Mutating a minibinder against a J domain-containing protein

The target was a J domain-containing protein from Rhodospirillales: MFSPGQKKARNKYAVEVELEDGKVQTLFVFVAPDMRVIDMLNDERMFIPFETTDGTITIYKKHAIKRLTELFAAERTATKDPYDIIDVSAKASDKEVHEAYRRAIASVHPDHIQALGLPQDFIELATRRAMAVNDAYDRIKRERNMQPVEQPPFN

The starting binder was: MSERERRMHALITEVYEEIKREAYDLLEKGIKSSFSNREIEEFVRRGFRRNNMADRLKREFGYTDVMVEYLFFLFQAFLQDAADEKAEELRRAQ

The predicted pose of the binder on its target:
Amino acid sequence: MFSPGQKKARNKYAVEVELEDGKVQTLFVFVAPDMRVIDMLNDERMFIPFETTDGTITIYKKHAIKRLTELFAAERTATKDPYDIIDVSAKASDKEVHEAYRRAIASVHPDHIQALGLPQDFIELATRRAMAVNDAYDRIKRERNMQPVEQPPFN
Amino acid sequence: MSERERRMHALITEVYEEIKREAYDLLEKGIKSSFSNREIEEFVRRGFRRNNMADRLKREFGYTDVMVEYLFFLFQAFLQDAADEKAEELRRAQ
Repeated sequence: MFSPGQKKARNKYAVEVELEDGKVQTLFVFVAPDMRVIDMLNDERMFIPFETTDGTITIYKKHAIKRLTELFAAERTATKDPYDIIDVSAKASDKEVHEAYRRAIASVHPDHIQALGLPQDFIELATRRAMAVNDAYDRIKRERNMQPVEQPPFN
Repeated sequence: MSERERRMHALITEVYEEIKREAYDLLEKGIKSSFSNREIEEFVRRGFRRNNMADRLKREFGYTDVMVEYLFFLFQAFLQDAADEKAEELRRAQ
């Protein structure tokens, strides 16, 4: 859990995960700065929270994972204006920022990328873009103290 | 990988690299220090038009109009990121 005043940010990695049911997907995982992905996998926790390419969190049991492949670590984008990354005015409302984020992340959605049949280098660029877009939105939310978007309660 | 798929990948890669070289040239010569989103869109649009990209993707490789549009948006996103990184690299070198 990341709290205000903590001095260390976790490192983010793109990974390919094959589940025991054969499903394969690209996910993002957060690892403590002094740990490798393998160290996190071997720790005492039984569950791993992953971020999907569209920014939602999916939690899997370690035992549900047949294979995990480390693809690459996130590059820093701290020198770029996060509002430029998602193509929205810094003066935009929180709602407009959320909508801009939704548009930006949709453009790199895995279904669209797969349908295009792109060369592997472009698939990696799209994945790096998704990581950058999610990071930009997180930076804006922290800057503005925005509340996380919640799903409506179910009856 | 099939020969058709190889030709499609070559087309996509070569056109993207051509467009990127054009943007990089302006940054490296100091003519521009950065590009707006609109300027990046114009680089991609010119490259697509020059290479007849939309027609080639649809007729030879089965792209729909929607798939061409998505590829256009991806080129914009990729070029913006690459140009921003290149501009920052050039600033740090000075």

All structures and binding changes below were computed by a predictive model, not measured.

Mutant 1. The starting binder, the first incumbent, received H9A/Y63A/F75L/D81G. H9 and Y63 had hydrogen-bonded to the target backbone at G117 and L116, respectively. F75 had rested on target F122, and D81 had formed salt bridges with target K80 and R129. Predicted binding suffered badly. The smaller side chains gave up all these interactions, probably removing too many anchors at once.

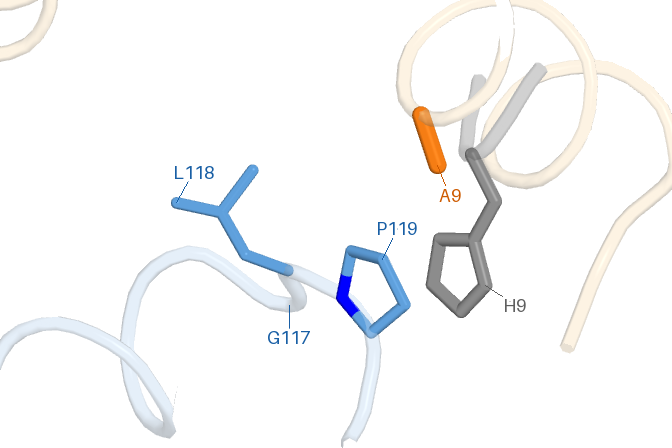
H9A beside target G117, L118 and P119, with the old side chain gray, the new one orange and target residues blue. Throughout, dashed lines are the polar contacts of just the one model drawn; the text goes by what most predictions agree on, which may be fewer bonds.

Mutant 2. Y16D/Y70E/L71Q/A77E changed residues that had touched target F122 (Y16), H112 and L116 (Y70), and R129 (A77), while L71 had only grazed L116 and L118. Predicted affinity fell sharply, and no reliable binding arrangement emerged. Charged and polar groups were probably costly to bury against this largely nonpolar surface.

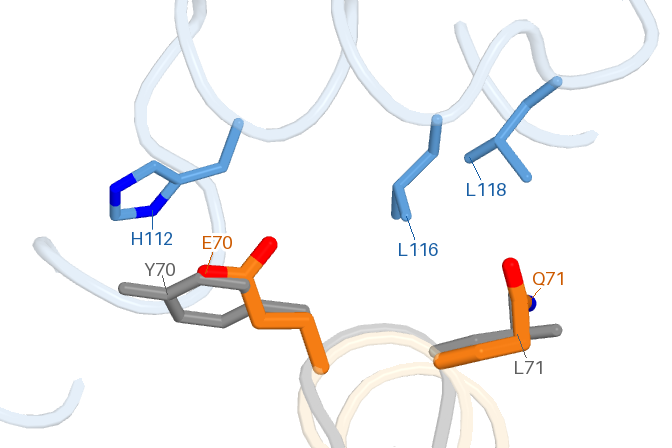
Y70E/L71Q laid onto the incumbent's pose, near target H112, L116 and L118.

Mutant 3. Y16A/Y70L/L74R/D81Y replaced the same tyrosines, the salt-bridging aspartate and L74, which had leaned on target I113. Relative to the incumbent, this was predicted to be a far poorer binder. The model could not place it with confidence. An arginine among hydrophobic residues was one plausible cause, though the other mutations may have contributed.

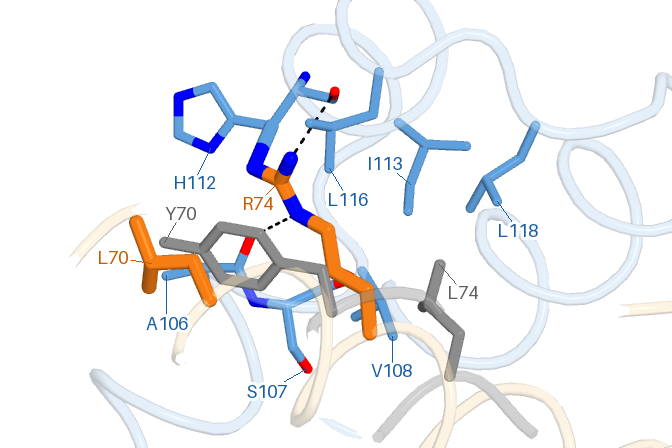
L74R/Y70L near target H112, I113, L116 and L118.

Mutant 4. L74F/F78H altered the leucine on target I113 and a phenylalanine that had spanned target F122, L125 and A126. With both in place, the binder was predicted to bind much more loosely. F74 added contacts with target L118, F122 and A126, while H78 kept only L125. The larger ring may have crowded the patch, or the polar histidine may have suited it poorly.

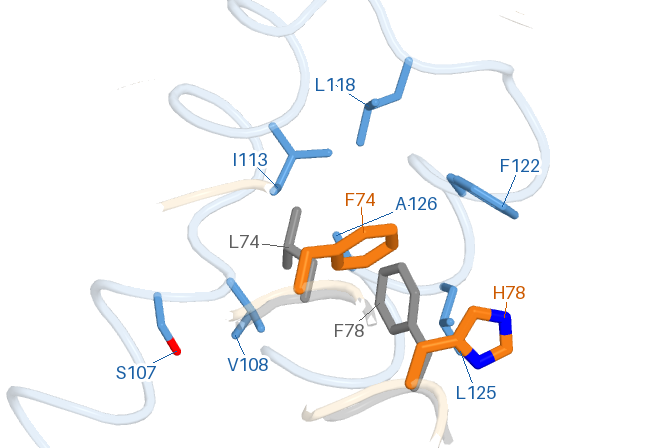
L74F/F78H among target I113, L118, F122, L125 and A126.

Mutant 5. Y16I/Y63W exchanged the tyrosines that had met target F122 and L116. The pair severely compromised predicted affinity, leaving no trustworthy complex to inspect. Both replacements were hydrophobic, so shape, or the hydroxyl that Y63 had offered the target backbone, may have mattered more than greasiness.

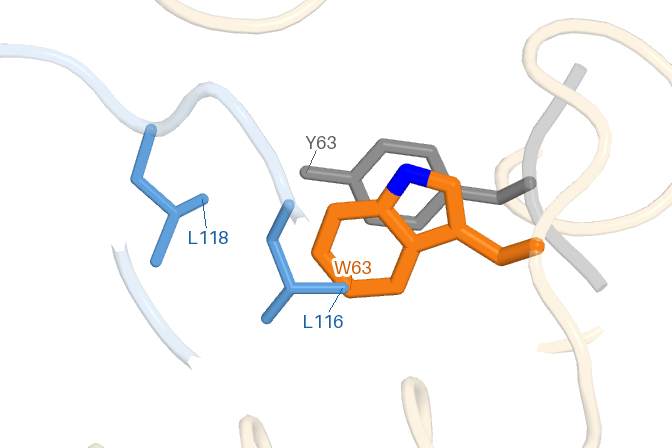
Y63W beside target L116 and L118.

Mutant 6. In H9Y/T13I, the histidine had contacted the target's G117–P119 loop, and the threonine had brushed target P119 and F122. Predicted binding suffered. Y9 kept the hydrogen bond to target G117 and I13 settled on P119, but binder M8 and I12 lost their respective contacts with those residues. The added bulk may have displaced its neighbours.

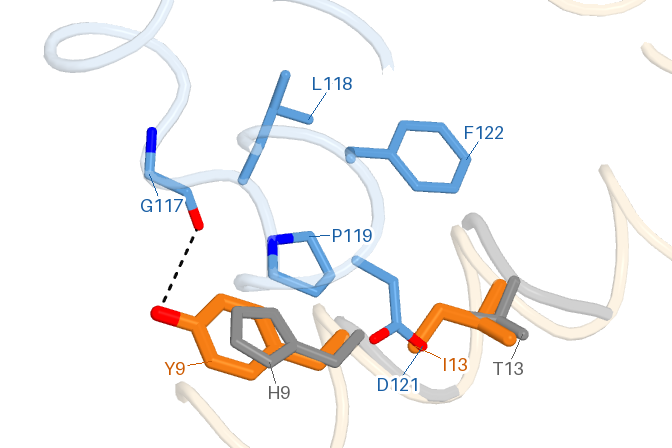
H9Y/T13I against target G117, L118, P119 and F122.

Mutant 7. Y70R/Q80K replaced the tyrosine on target H112 and L116, along with a glutamine that had made no lasting contact. Predicted affinity rose, and this became the incumbent. R70 preserved the tyrosine's contacts, including its hydrogen bond to target H112. The binder's new K80 formed a salt bridge with target D84, which binder N37 now hydrogen-bonded as well. This polar cluster plausibly outweighed the loss of binder D81's bridge to target R129, although neither mutation was tested alone.

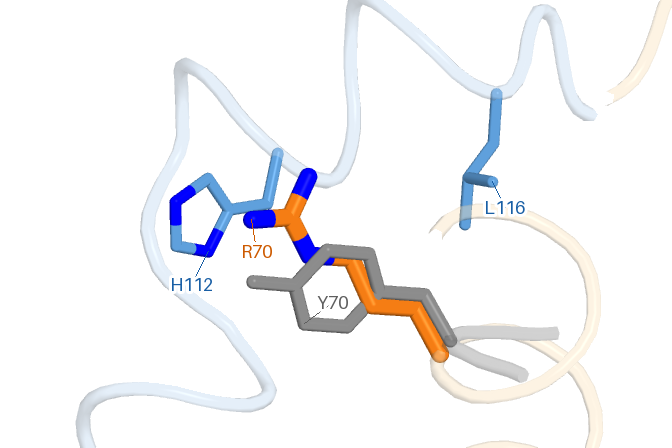
Y70R beside target H112 and L116.

Mutant 8. T13S/Y16P/Y63F/M67I changed T13 and Y16, near target F122, and Y63 and M67, both on target L116. The result was predicted to be a far poorer binder than the incumbent, with no dependable pose. Proline probably disturbed the binder's first helix, and phenylalanine could not supply the hydrogen bond of Y63.

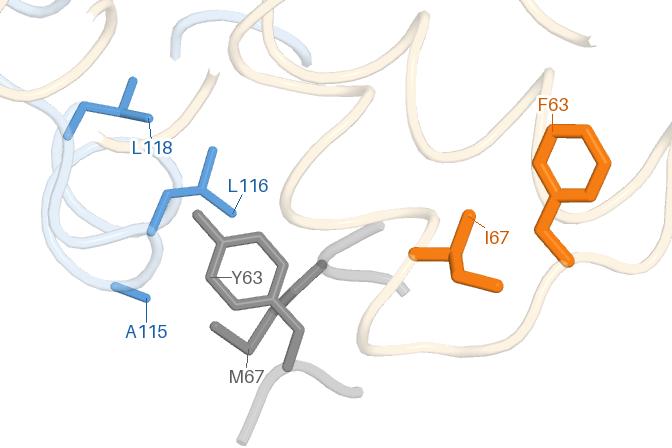
M67I/Y63F laid onto the incumbent's pose, near target A115, L116 and L118.

Mutant 9. H9I/Y16M/R70S/A77Y replaced residues that had engaged the target's G117 loop, F122, H112 and R129, respectively. This mutant was predicted to bind more loosely. Y77 reached target S107 and V108, and M16 stayed on F122. However, I9 and S70 lost the hydrogen bonds to target G117 and H112, and binder F75 left F122. These losses perhaps outweighed the gains.

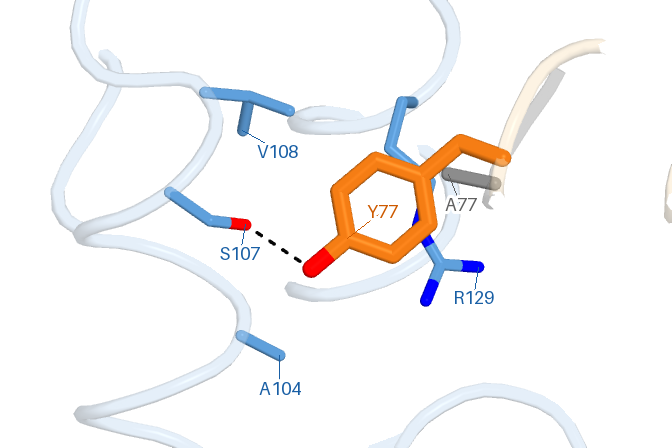
A77Y near target S107, V108 and R129.

Mutant 10. M8K/I12L changed a methionine lying on target G117 and an isoleucine on target F122. The pair left predicted affinity about the same, and the incumbent stayed. K8 hydrogen-bonded to the target backbone at L116 and G117, but L12 only skimmed the surface and binder R70 slipped off target L116. The gains and losses may have cancelled.

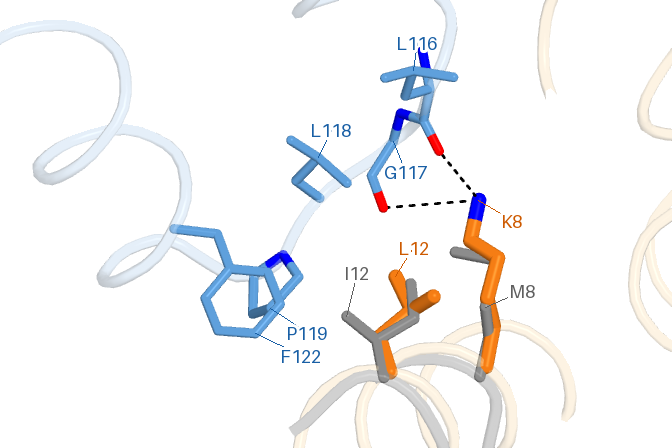
M8K/I12L near target L116, G117, L118, P119 and F122.

Mutant 11. In Y16K/R70A/L71V/F75Y, Y16 and F75 had touched target F122, R70 had held H112 and L116, and L71 had made only glancing contact. Predicted binding suffered. K16 gained a salt bridge with target D121, and Y75 remained on F122. Yet A70 lost target H112, and binder F78 left L125 and A126. The new charge pair apparently could not offset the thinner packing.

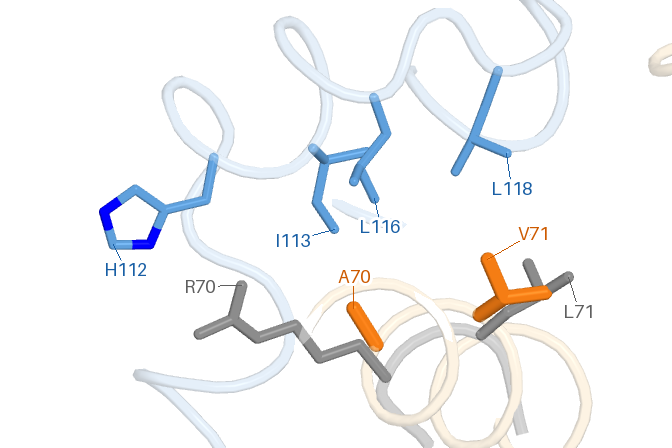
R70A/L71V near target H112, I113, L116 and L118.

Mutant 12. M8K/I12L/F73K/F78L repeated the mutations of mutant 10 and added changes at F73, which had no stable target contact, and F78, which had covered target F122, L125 and A126. Predicted affinity rose, and all four mutations entered the incumbent. K8 again bonded to the backbone of target L116, K73 grazed target S107, and L78 retained only L125. Binder L71 and L74 now packed on target L116 and L118, and binder D81 regained its bridge to R129, although binder R70 lost its hydrogen bond.

Since M8K/I12L alone had been neutral, the gain probably required F73K, F78L or both. Leucine may have let the helix seat better while remaining nonpolar, unlike the earlier histidine.

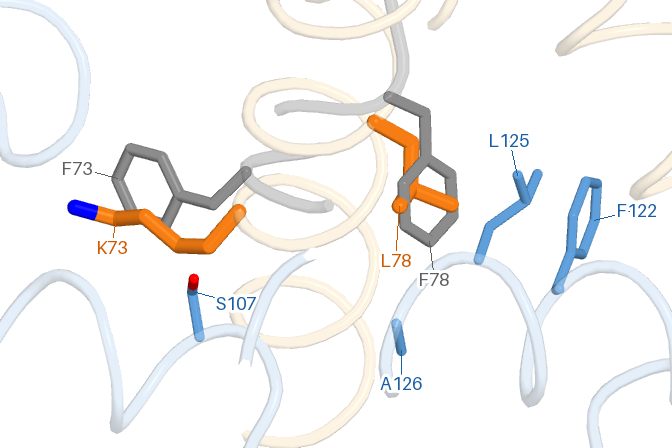
F78L/F73K near target S107, F122, L125 and A126.

Mutant 13. Y16H/R70Y replaced the tyrosine on target F122 and the arginine on target H112. Relative to the incumbent, it was predicted to be a poorer binder. Y70 recovered the hydrogen bond to target H112 and the packing on L116, while H16 still touched F122. Binder H9, however, traded target G117 and L118 for D121. That weaker hold on the loop may have been responsible, but the contacts gave no clear explanation.

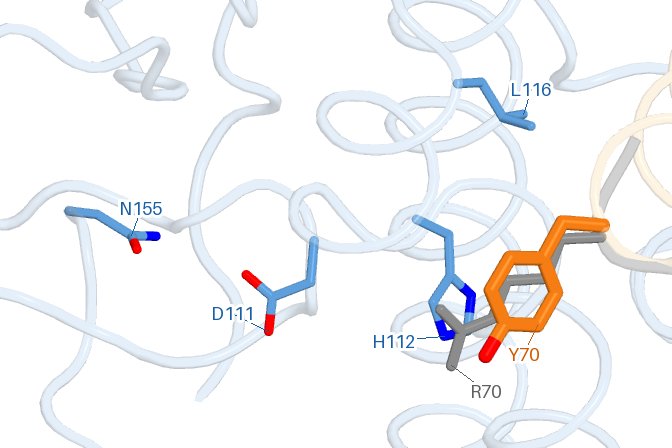
R70Y near target D111, H112 and L116.

Mutant 14. A77L/D81E enlarged two residues that had rested on target R129, with D81 also forming a salt bridge to it. With these mutations, the binder was predicted to bind far more loosely. L77 still touched target R129, but E81 lost the bridge and lay near target E75. Charge repulsion was a likely cause, possibly compounded by crowding from the leucine.

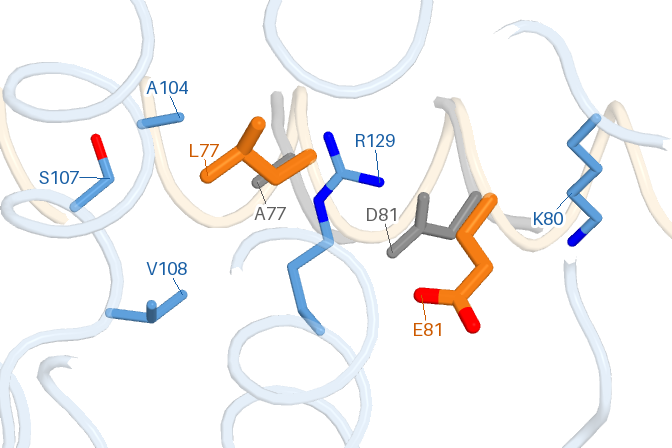
A77L/D81E near target K80, S107, V108 and R129.

Mutant 15. K8D/Y16R/R70Q/A77I changed residues that had contacted the target's L116 backbone, F122, H112 and R129, respectively. The mutations compromised predicted affinity, and the binder shifted position. Q70 bonded to the backbone of target S107, and I77 reached L125. However, D8 lost contact, R16 scarcely met target F122, and binder H9 left the G117 loop. Aspartate cannot donate a hydrogen bond as lysine does, which may have helped release that loop.

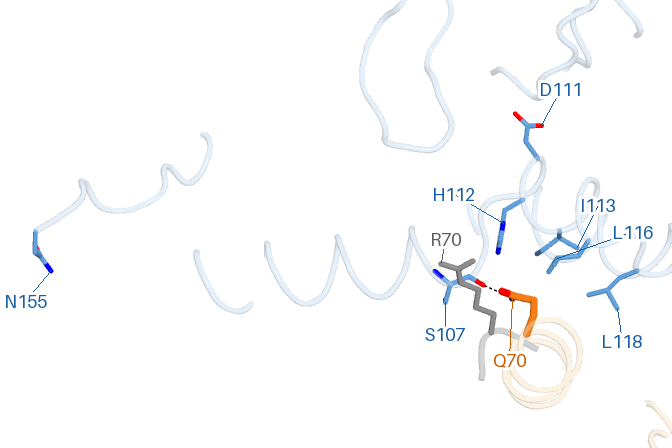
R70Q near target S107, H112, I113, L116 and L118.

The best design was mutant 12, carrying M8K/I12L/Y70R/F73K/F78L/Q80K. It had a confidently modelled interface and was predicted to bind far better than the starting binder.

Its sequence was: MSERERRKHALLTEVYEEIKREAYDLLEKGIKSSFSNREIEEFVRRGFRRNNMADRLKREFGYTDVMVERLFKLFQALLKDAADEKAEELRRAQ

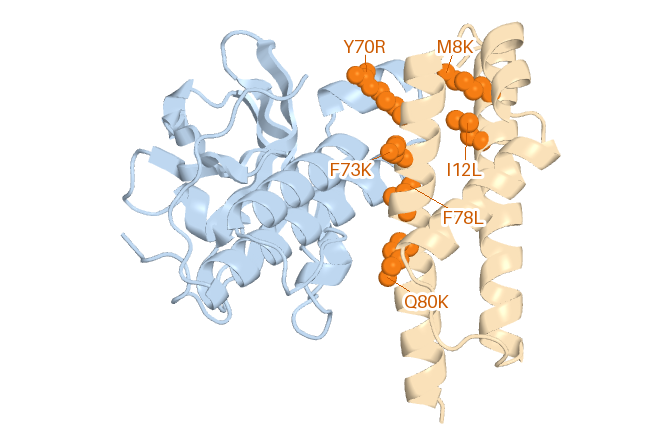
The final complex, with the target pale blue, the binder pale orange and side chains that differ from the start as orange spheres.

The predictions favored a hydrophobic centre ringed by polar anchors. Binder M67, L71 and L74 covered target L116 and L118, Y16 and F75 met target F122, and L78 met target L125. Around them, hydrogen-bond donors at binder positions 8, 9 and 63 held the target backbone at L116 and G117, and the long R70 lay on target H112. Binder N37 engaged target D84 and D87, and binder K80 paired with target D84. A small A77 and a short, acidic D81 suited target R129.

The predictions disfavored charged or polar replacements at binder positions 71, 74 and 78, extra bulk at 74 or 77, short side chains at 70, and an acid reaching toward target E75. Every mutant that replaced Y16 or Y63 also fared worse. Because mutations always came in groups, these preferences remain inferences about individual positions.